# A nanobody on the helices of alkylmercury lyase

The starting design is a 116-residue nanobody (VHH) that lays all three of its binding loops, CDR1 to CDR3, against a mostly helical surface of alkylmercury lyase from Microbacteriaceae. All structures and binding changes described here are computed, not measured at the bench.

Target sequence: MKAQVLVIHGCPSAGPATENLRAALAVVGTPETPIETVTISSNADAEGVSFSGSPTILIDGEDLFAGATRTRELSCRVYATAGGLSGWPSIEAIAAALRERRPRK

Starting design: QLQLVESGGGLVQAGGSMRLSCAASGTSSGTLFGWHRQAPGKQRELVAKIVKDYTEYDDSVKGRFTISRDNTKNTVYLQMNSLKVEDTAVYYCAAIDLGRGYTQYWGQGTQVTVSS

Modelled complex:
Amino acid sequence: MKAQVLVIHGCPSAGPATENLRAALAVVGTPETPIETVTISSNADAEGVSFSGSPTILIDGEDLFAGATRTRELSCRVYATAGGLSGWPSIEAIAAALRERRPRK
Amino acid sequence: QLQLVESGGGLVQAGGSMRLSCAASGTSSGTLFGWHRQAPGKQRELVAKIVKDYTEYDDSVKGRFTISRDNTKNTVYLQMNSLKVEDTAVYYCAAIDLGRGYTQYWGQGTQVTVSS
Repeated sequence: MKAQVLVIHGCPSAGPATENLRAALAVVGTPETPIETVTISSNADAEGVSFSGSPTILIDGEDLFAGATRTRELSCRVYATAGGLSGWPSIEAIAAALRERRPRK
Repeated sequence: QLQLVESGGGLVQAGGSMRLSCAASGTSSGTLFGWHRQAPGKQRELVAKIVKDYTEYDDSVKGRFTISRDNTKNTVYLQMNSLKVEDTAVYYCAAIDLGRGYTQYWGQGTQVTVSS
């Protein structure tokens, strides 16, 4: 399993998103999974991957969250959480999405 | 490096309450903590886990047990309410250091005995 966090330069959500991804990987029983941080610096960079705004979490090259819309724009992403809109997904949301890709582990 | 010391176990009557404590040293904000238990003749099972603000429970204890963390004291708690005889076990605190090679650490365990 390959985990990546795609961010634009200076994204304030990069740290929190990476921390929550690492915690969620531990919660689902794969704490050792490497996380690669990828900086998206240009429209060409965004076109080369499944980028849907900063931060985007990819598992095996696909956006972790269903229904994400790709963009070539270097823009922020908004996540819906139980507490409202956020610049990064919750540990619960990430863990649930990870389990949907690999159920019954 | 990471040390875990449990306390708070003992004898309690069914329907009673008890709080276990796990004093931890050498932890980070990304440390995953868990409470496990092992009843006589059974395999050790996960009871509850916590990382940051996320908690998760085994179905057998949902609504009765609460895991919590005091970051200022580096202490993890397990509040056990409405105790049943079936909750009798040795309870272990466990931790995974997510920033330091993902080694799993265990405390020595504390006995909880629920009498009818």

Residues are numbered sequentially along each chain, not by an antibody convention. The target presents E19, N20, R22, A23, A26, V27, I91, E92 and R99 on helices, and P31 and E32 on a loop.

The binder's CDR2 covers much of this site. Its V51 rests on target A23, and its Y54 lies against V27, I91 and E92. Around them, binder K49 hydrogen-bonds to the target backbone, while K52 and E56 form salt bridges with target E19 and R99, respectively. From CDR1, L32 touches target A26. From CDR3, L98 meets target R22 and A26, and Y102 reaches R22, P31 and E32.

Each variant is made from the best design so far, called the incumbent, and is compared with it.

## The interface tyrosines

After Y54H, in CDR2, the binder is predicted to hold the target far more loosely than the incumbent does. The original tyrosine spreads its ring over target V27, I91 and E92, bridging two stretches of the target that lie far apart in sequence. With histidine, the binder has no reliable placement, so no new contacts can be read. A reasonable inference is that the smaller, more polar ring covers the two aliphatic side chains poorly.

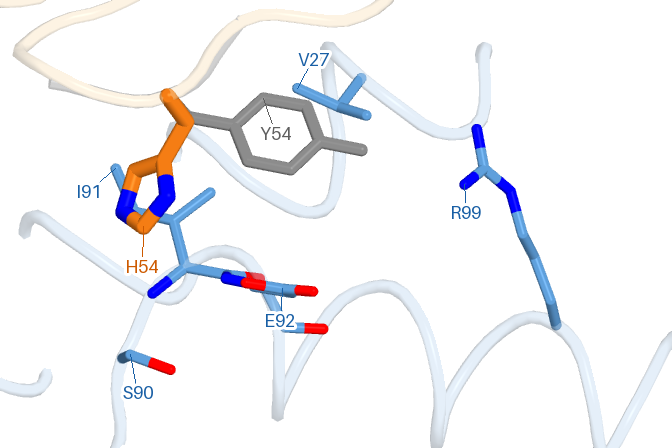
Y54H, overlaid on the incumbent's pose, with the old side chain in gray, the new one in orange, and target V27, S90, I91, E92 and R99 in blue. These views use one predicted model apiece and draw its polar contacts as dashes; the discussion ignores those that don't recur across predictions.

For Y54Q, the prediction is that binding is sharply down. Glutamine can form hydrogen bonds, but it offers a flexible chain and an amide where tyrosine offers target V27 and I91 a broad, rigid face. The bound arrangement again becomes uncertain, which suggests that polar groups are no substitute for that packing.

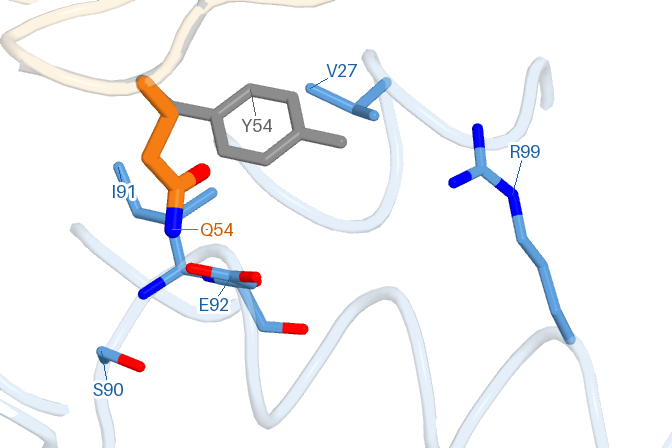
Y54Q, superimposed on the incumbent's pose, beside target V27, S90, I91, E92 and R99.

With L32F in CDR1 and Y54N in CDR2, modelled binding weakens greatly. The first replacement puts a bulkier ring where leucine touches target A26, and the second puts a short amide in place of the bridging tyrosine. No dependable complex emerges. Crowding at one site and lost packing at the other are both plausible, and this variant cannot separate them.

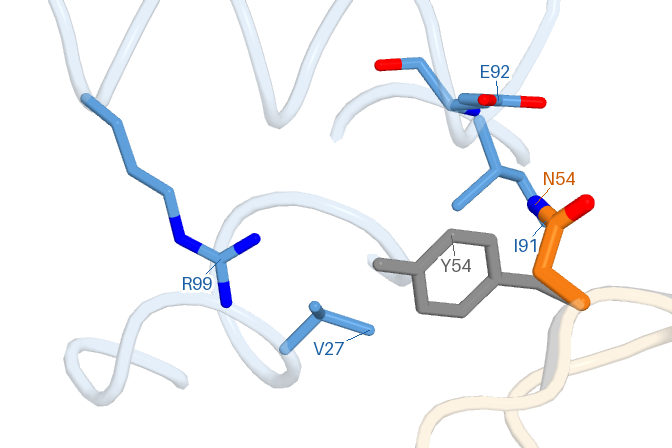
Y54N, with the variant laid onto the incumbent's pose, near target V27, I91, E92 and R99.

After L32F is paired with Y102F in CDR3, the binder's expected grip is far looser than the incumbent's. Y102 lies against target P31 and E32 and hydrogen-bonds to R22. Phenylalanine keeps the ring but lacks the hydroxyl, while position 32 again gains bulk beside target A26. The variant cannot be placed with confidence. L32F has now appeared in two poor variants, but always with a partner, so its own effect remains unknown.

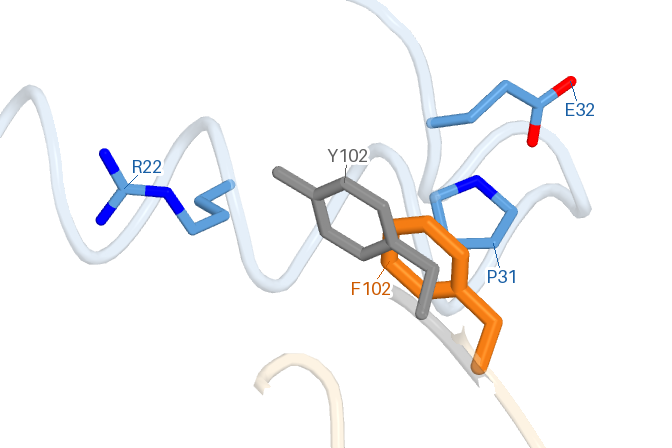
Y102F beside target R22, P31 and E32.

With Y102V alone, predicted binding holds steady. Valine gives up the hydrogen bond to target R22 but still rests against P31 and E32. Neither the aromatic ring nor that bond seems essential, since a small side chain serves this target loop about equally well. The starting design remains the incumbent.

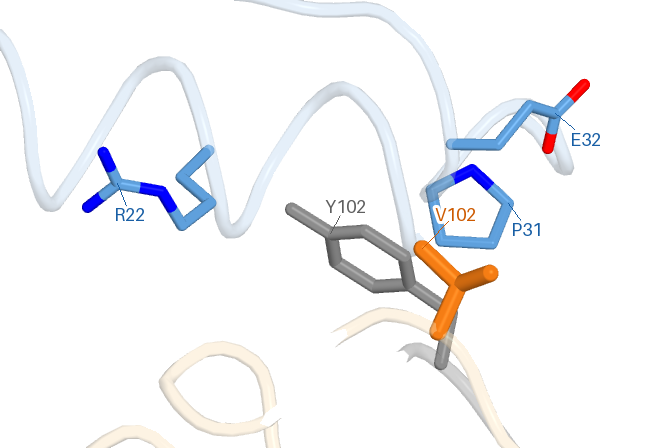
Y102V with target R22, P31 and E32.

## The charged and nonpolar face of CDR2

The computed verdict on K52I is that binding is steeply down. In the incumbent, this lysine forms a salt bridge with target E19, hydrogen-bonds to N20 and leans on I91. Lysine suits such a mixed site because it carries a charged tip on a long hydrocarbon stem. Isoleucine supplies only hydrocarbon, and the variant finds no convincing position on the target. Loss of the polar interactions is the likely cost.

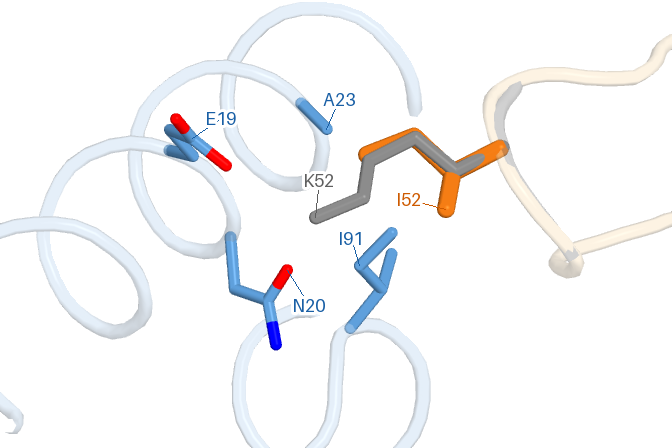
K52I, overlaid on the incumbent's pose, among target E19, N20, A23 and I91.

After Y54W, the binder is predicted to hold on far more loosely than the incumbent does. Tryptophan has ample aromatic surface for target V27, I91 and E92, yet no trustworthy bound structure results. Its larger double ring may not fit the space that tyrosine occupies. Taken with histidine and glutamine, it suggests that this position depends on a particular size and shape.

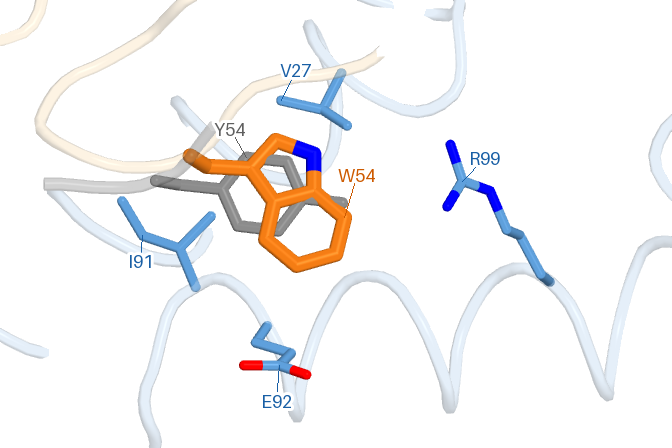
Y54W next to target V27, I91, E92 and R99.

For K49F, the prediction is that binding is far down. The binder's K49 hydrogen-bonds to the backbone of target V27, but it also lies near the positive charge of target R99. Removing a repulsion could help in principle, but phenylalanine also removes a side-chain hydrogen-bond donor and adds a rigid ring. The binder's placement becomes uncertain, and one reading is that the backbone bond is worth more than the repulsion costs.

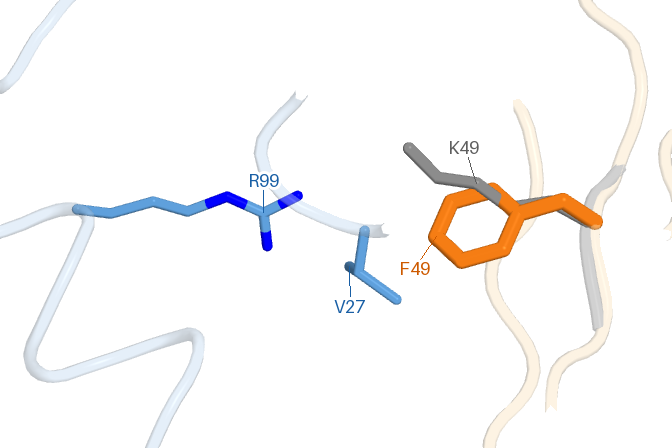
K49F, superimposed on the incumbent's pose, with target V27 and R99.

With Y54R and the CDR3 replacement L98Y, computed binding weakens severely. Arginine could conceivably pair with target E92, but it brings a charge to the nonpolar V27 and I91. Tyrosine at position 98 is meanwhile larger than the leucine that fits against target R22 and A26. The resulting complex is too uncertain to interpret, and the loss cannot be assigned to either replacement.

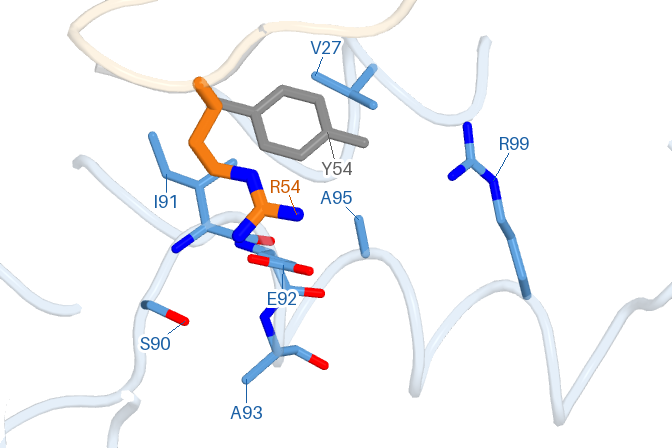
Y54R, with the variant laid onto the incumbent's pose, amid target V27, S90, I91, E92, A93, A95 and R99.

After K49V and E56W, the modelled hold on the target is much looser than the incumbent's. Both binder positions lie near target R99, where E56 forms a salt bridge and K49 bonds to the nearby V27 backbone. The replacements exchange both charges for largely nonpolar side chains, and no reliable binding geometry remains. This corner probably needs its polar interactions, although the share of each is unresolved.

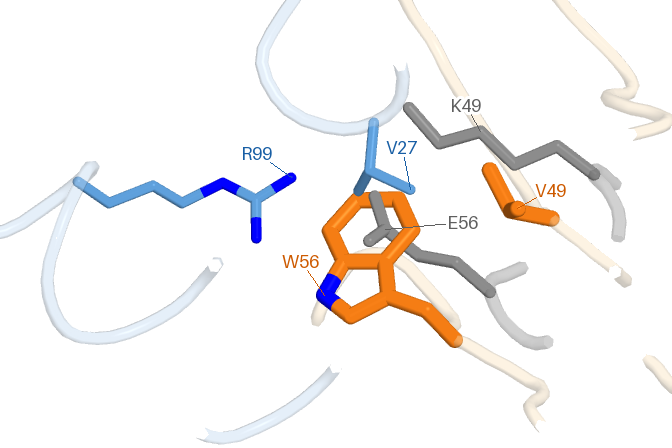
E56W and K49V beside target V27 and R99.

The predicted call for K49M with Y54V is that binding is heavily down. Methionine approaches lysine in length but has no amino group to offer the backbone of target V27. Valine is hydrophobic but probably too short to span V27, I91 and E92 as tyrosine does. Each replacement thus preserves only part of the original chemistry. Either or both could explain why this variant has no well-defined position on the target.

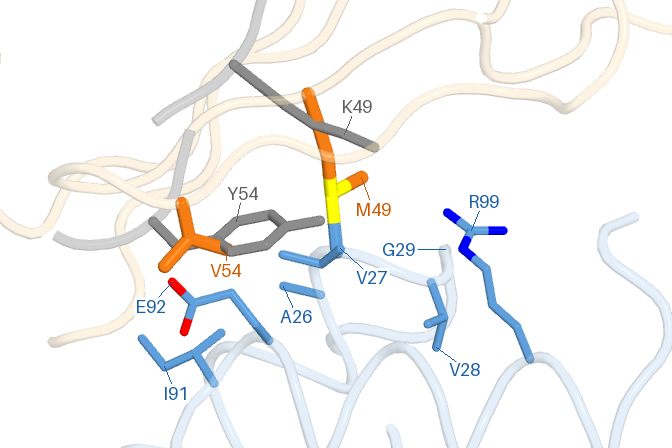
Y54V and K49M with target A26, V27, V28, G29, I91, E92 and R99.

With K49T alone, expected binding weakens greatly. Threonine can donate a hydrogen bond, but its hydroxyl sits close to the main chain and is unlikely to reach the backbone of target V27 as lysine does. The docking is again uncertain. A large nonpolar residue and a small polar one have each fared badly here, which points to a need for both reach and a donor group.

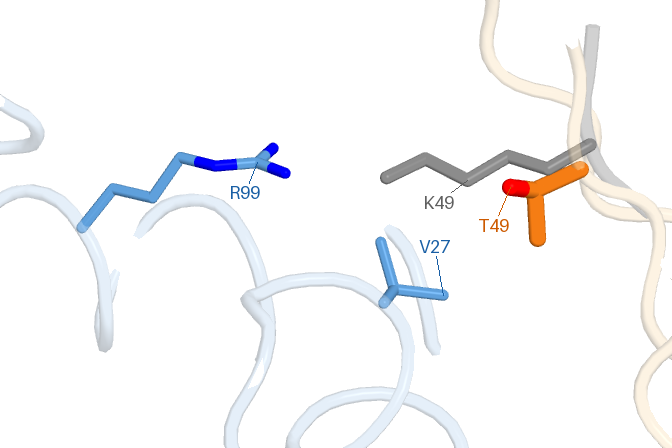
K49T near target V27 and R99.

After V51I, the binder is predicted to hold the target more tightly than the incumbent does. Isoleucine keeps valine's branched shape and its contact with target A23 while adding one carbon. Alanine's small side chain plausibly leaves room for that extra bulk. Binder L32 also gains a contact with target V27, suggesting that the nonpolar patch settles together more closely. V51I is carried forward in the new incumbent.

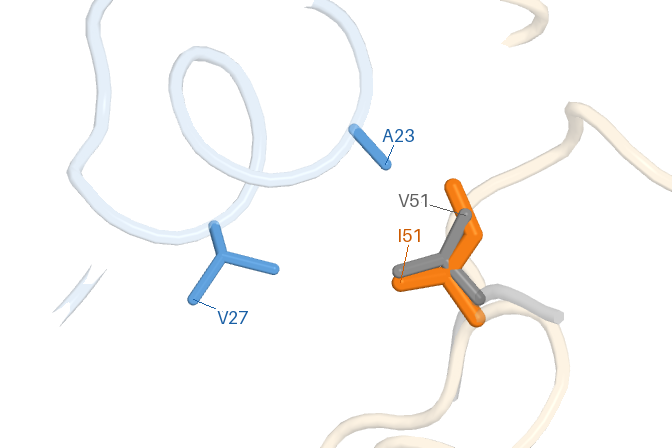
V51I with target A23 and V27.

## Around the nonpolar patch

For G99R with Y102S, both in the binder's CDR3, the prediction is that binding is up. In the current incumbent, Y102 rests on target P31 and E32 without its earlier hydrogen bond to R22, and serine keeps those same loop contacts. Binder position 99, which is distinct from target R99, makes no consistent contact here as either glycine or arginine. The contacts therefore do not explain the gain, and neither replacement can be credited alone. Both join V51I in the incumbent.

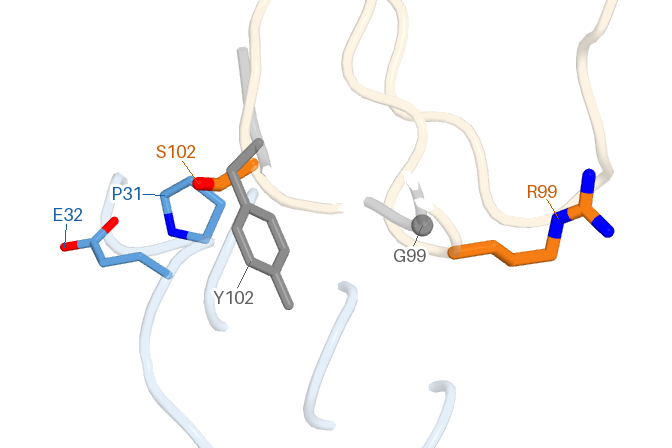
Y102S and G99R, shown with target P31 and E32.

With E56W in CDR2 and I96W in CDR3, modelled binding weakens drastically. In the incumbent, E56 pairs with target R99, and I96 sits against target P31. Tryptophan cannot supply the negative charge at the first site and may be too bulky for the second. The variant yields no credible complex. As in its earlier appearance, E56W has a partner, so the case for the salt bridge is suggestive only. Neither replacement is kept.

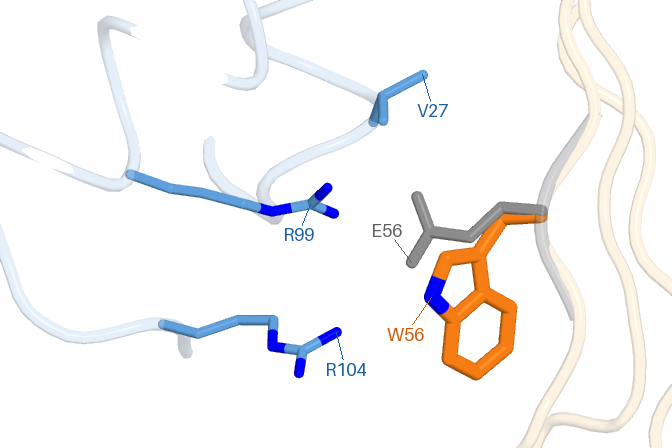
E56W, with the variant overlaid on the incumbent's pose, near target V27, R99 and R104.

After G30L, in CDR1, the binder's computed hold is tighter than the incumbent's. Glycine has no side chain and makes no lasting contact with the target, whereas leucine reaches target E19 and lies against it. Although glutamate is charged at its tip, its methylene groups can pack with a nonpolar neighbor. The gain plausibly comes from this added surface, and replacing a flexible glycine may also steady the loop. G30L becomes part of the incumbent.

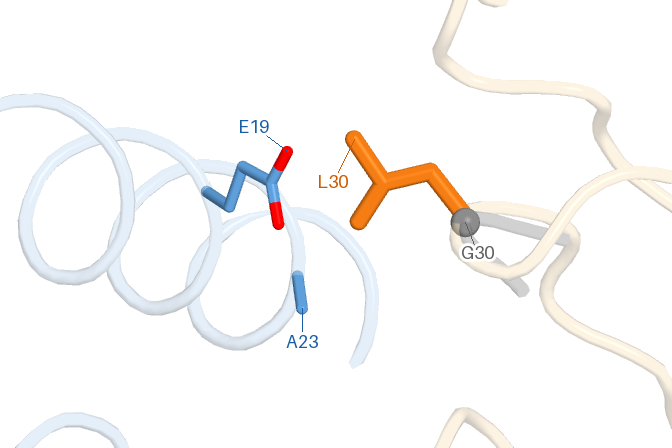
G30L beside target E19 and A23.

## The contact with target V27, I91 and E92

For Y54R alone, the computed call is that binding is sharply down. The incumbent's tyrosine still spans target V27, I91 and E92, and with arginine the binder cannot be positioned reliably. This replacement earlier came with L98Y, but in the present background it is enough by itself to cause a large loss. Any attraction to E92 apparently fails to make up for the fit of the ring, and the incumbent stands.

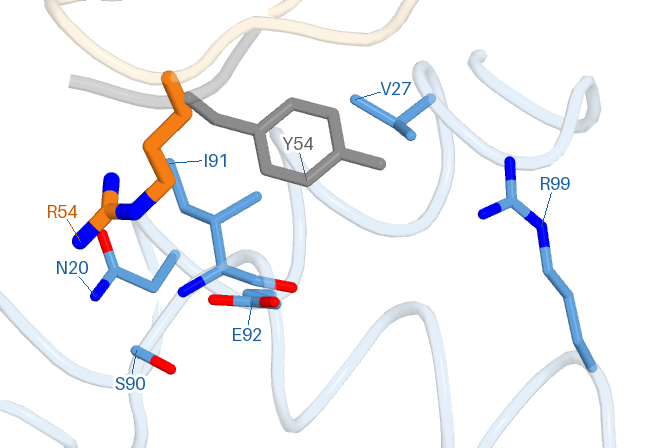
Y54R, superimposed on the incumbent's pose, among target N20, V27, S90, I91, E92 and R99.

With Y54N alone, predicted binding weakens greatly. Asparagine is short and polar, and it probably leaves uncovered much of the surface of target V27, I91 and E92 that tyrosine occupies. No dependable bound arrangement is found. In this background the replacement is damaging without L32F, and the gains made elsewhere do not compensate for it. Y54 is retained.

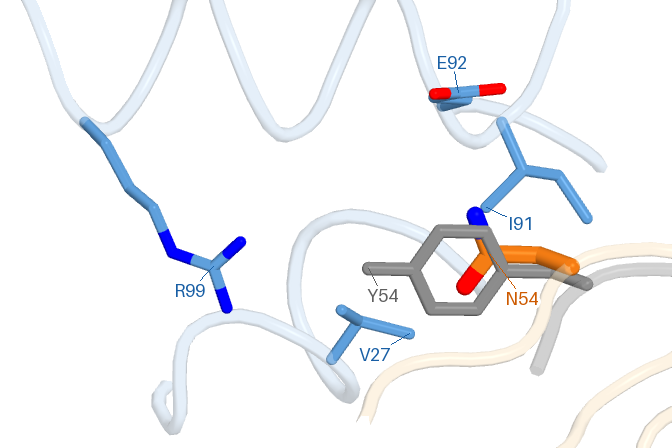
Y54N with target V27, I91, E92 and R99.

## The whole interface

The best design of the series carries G30L, V51I, G99R and Y102S. It is predicted to bind far better than the starting design, and its interface is modelled with confidence.

Final design: QLQLVESGGGLVQAGGSMRLSCAASGTSSLTLFGWHRQAPGKQRELVAKIIKDYTEYDDSVKGRFTISRDNTKNTVYLQMNSLKVEDTAVYYCAAIDLRRGSTQYWGQGTQVTVSS

In this complex, binder R99 forms a salt bridge with target E19, a contact that is not evident when the arginine is first introduced. Target E19 thus meets all three binder loops, through L30, K52 and R99.

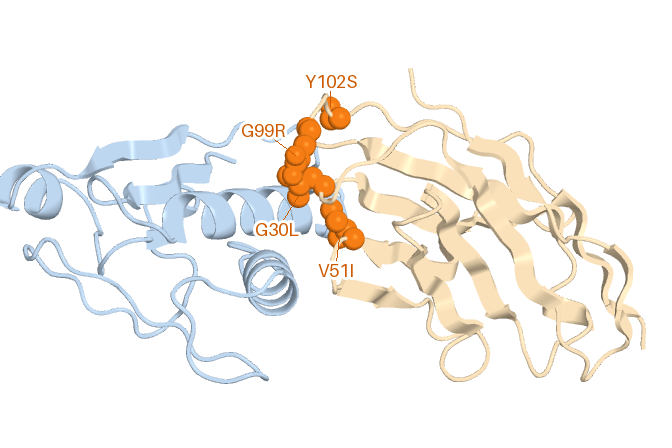
The final complex, with the target in pale blue, the binder in pale orange, and the side chains that differ from the starting design as orange spheres.

The predictions favor a binder anchored by CDR2. Position 54 is best left as tyrosine, lying across target V27, I91 and E92, since histidine, glutamine, asparagine, arginine and tryptophan each cause a large predicted loss on their own. Lysine is favored at position 52, facing target E19 and N20, and at position 49, where it reaches the V27 backbone despite the nearby positive charge. Glutamate at position 56, opposite target R99, is worth keeping, though the evidence comes only from paired replacements.

Around that anchor, the predictions favor aliphatic side chains: isoleucine at position 51 over target A23, and leucine at position 30 against E19. The best design also keeps binder L32, I96 and L98, whose aromatic replacements appear only in poorly ranked pairs. Position 102 tolerates a small residue against target P31 and E32, and serine there is favored in combination with arginine at binder position 99. The changes to avoid are those that alter the shape of Y54 or strip CDR2 of its long, charged side chains.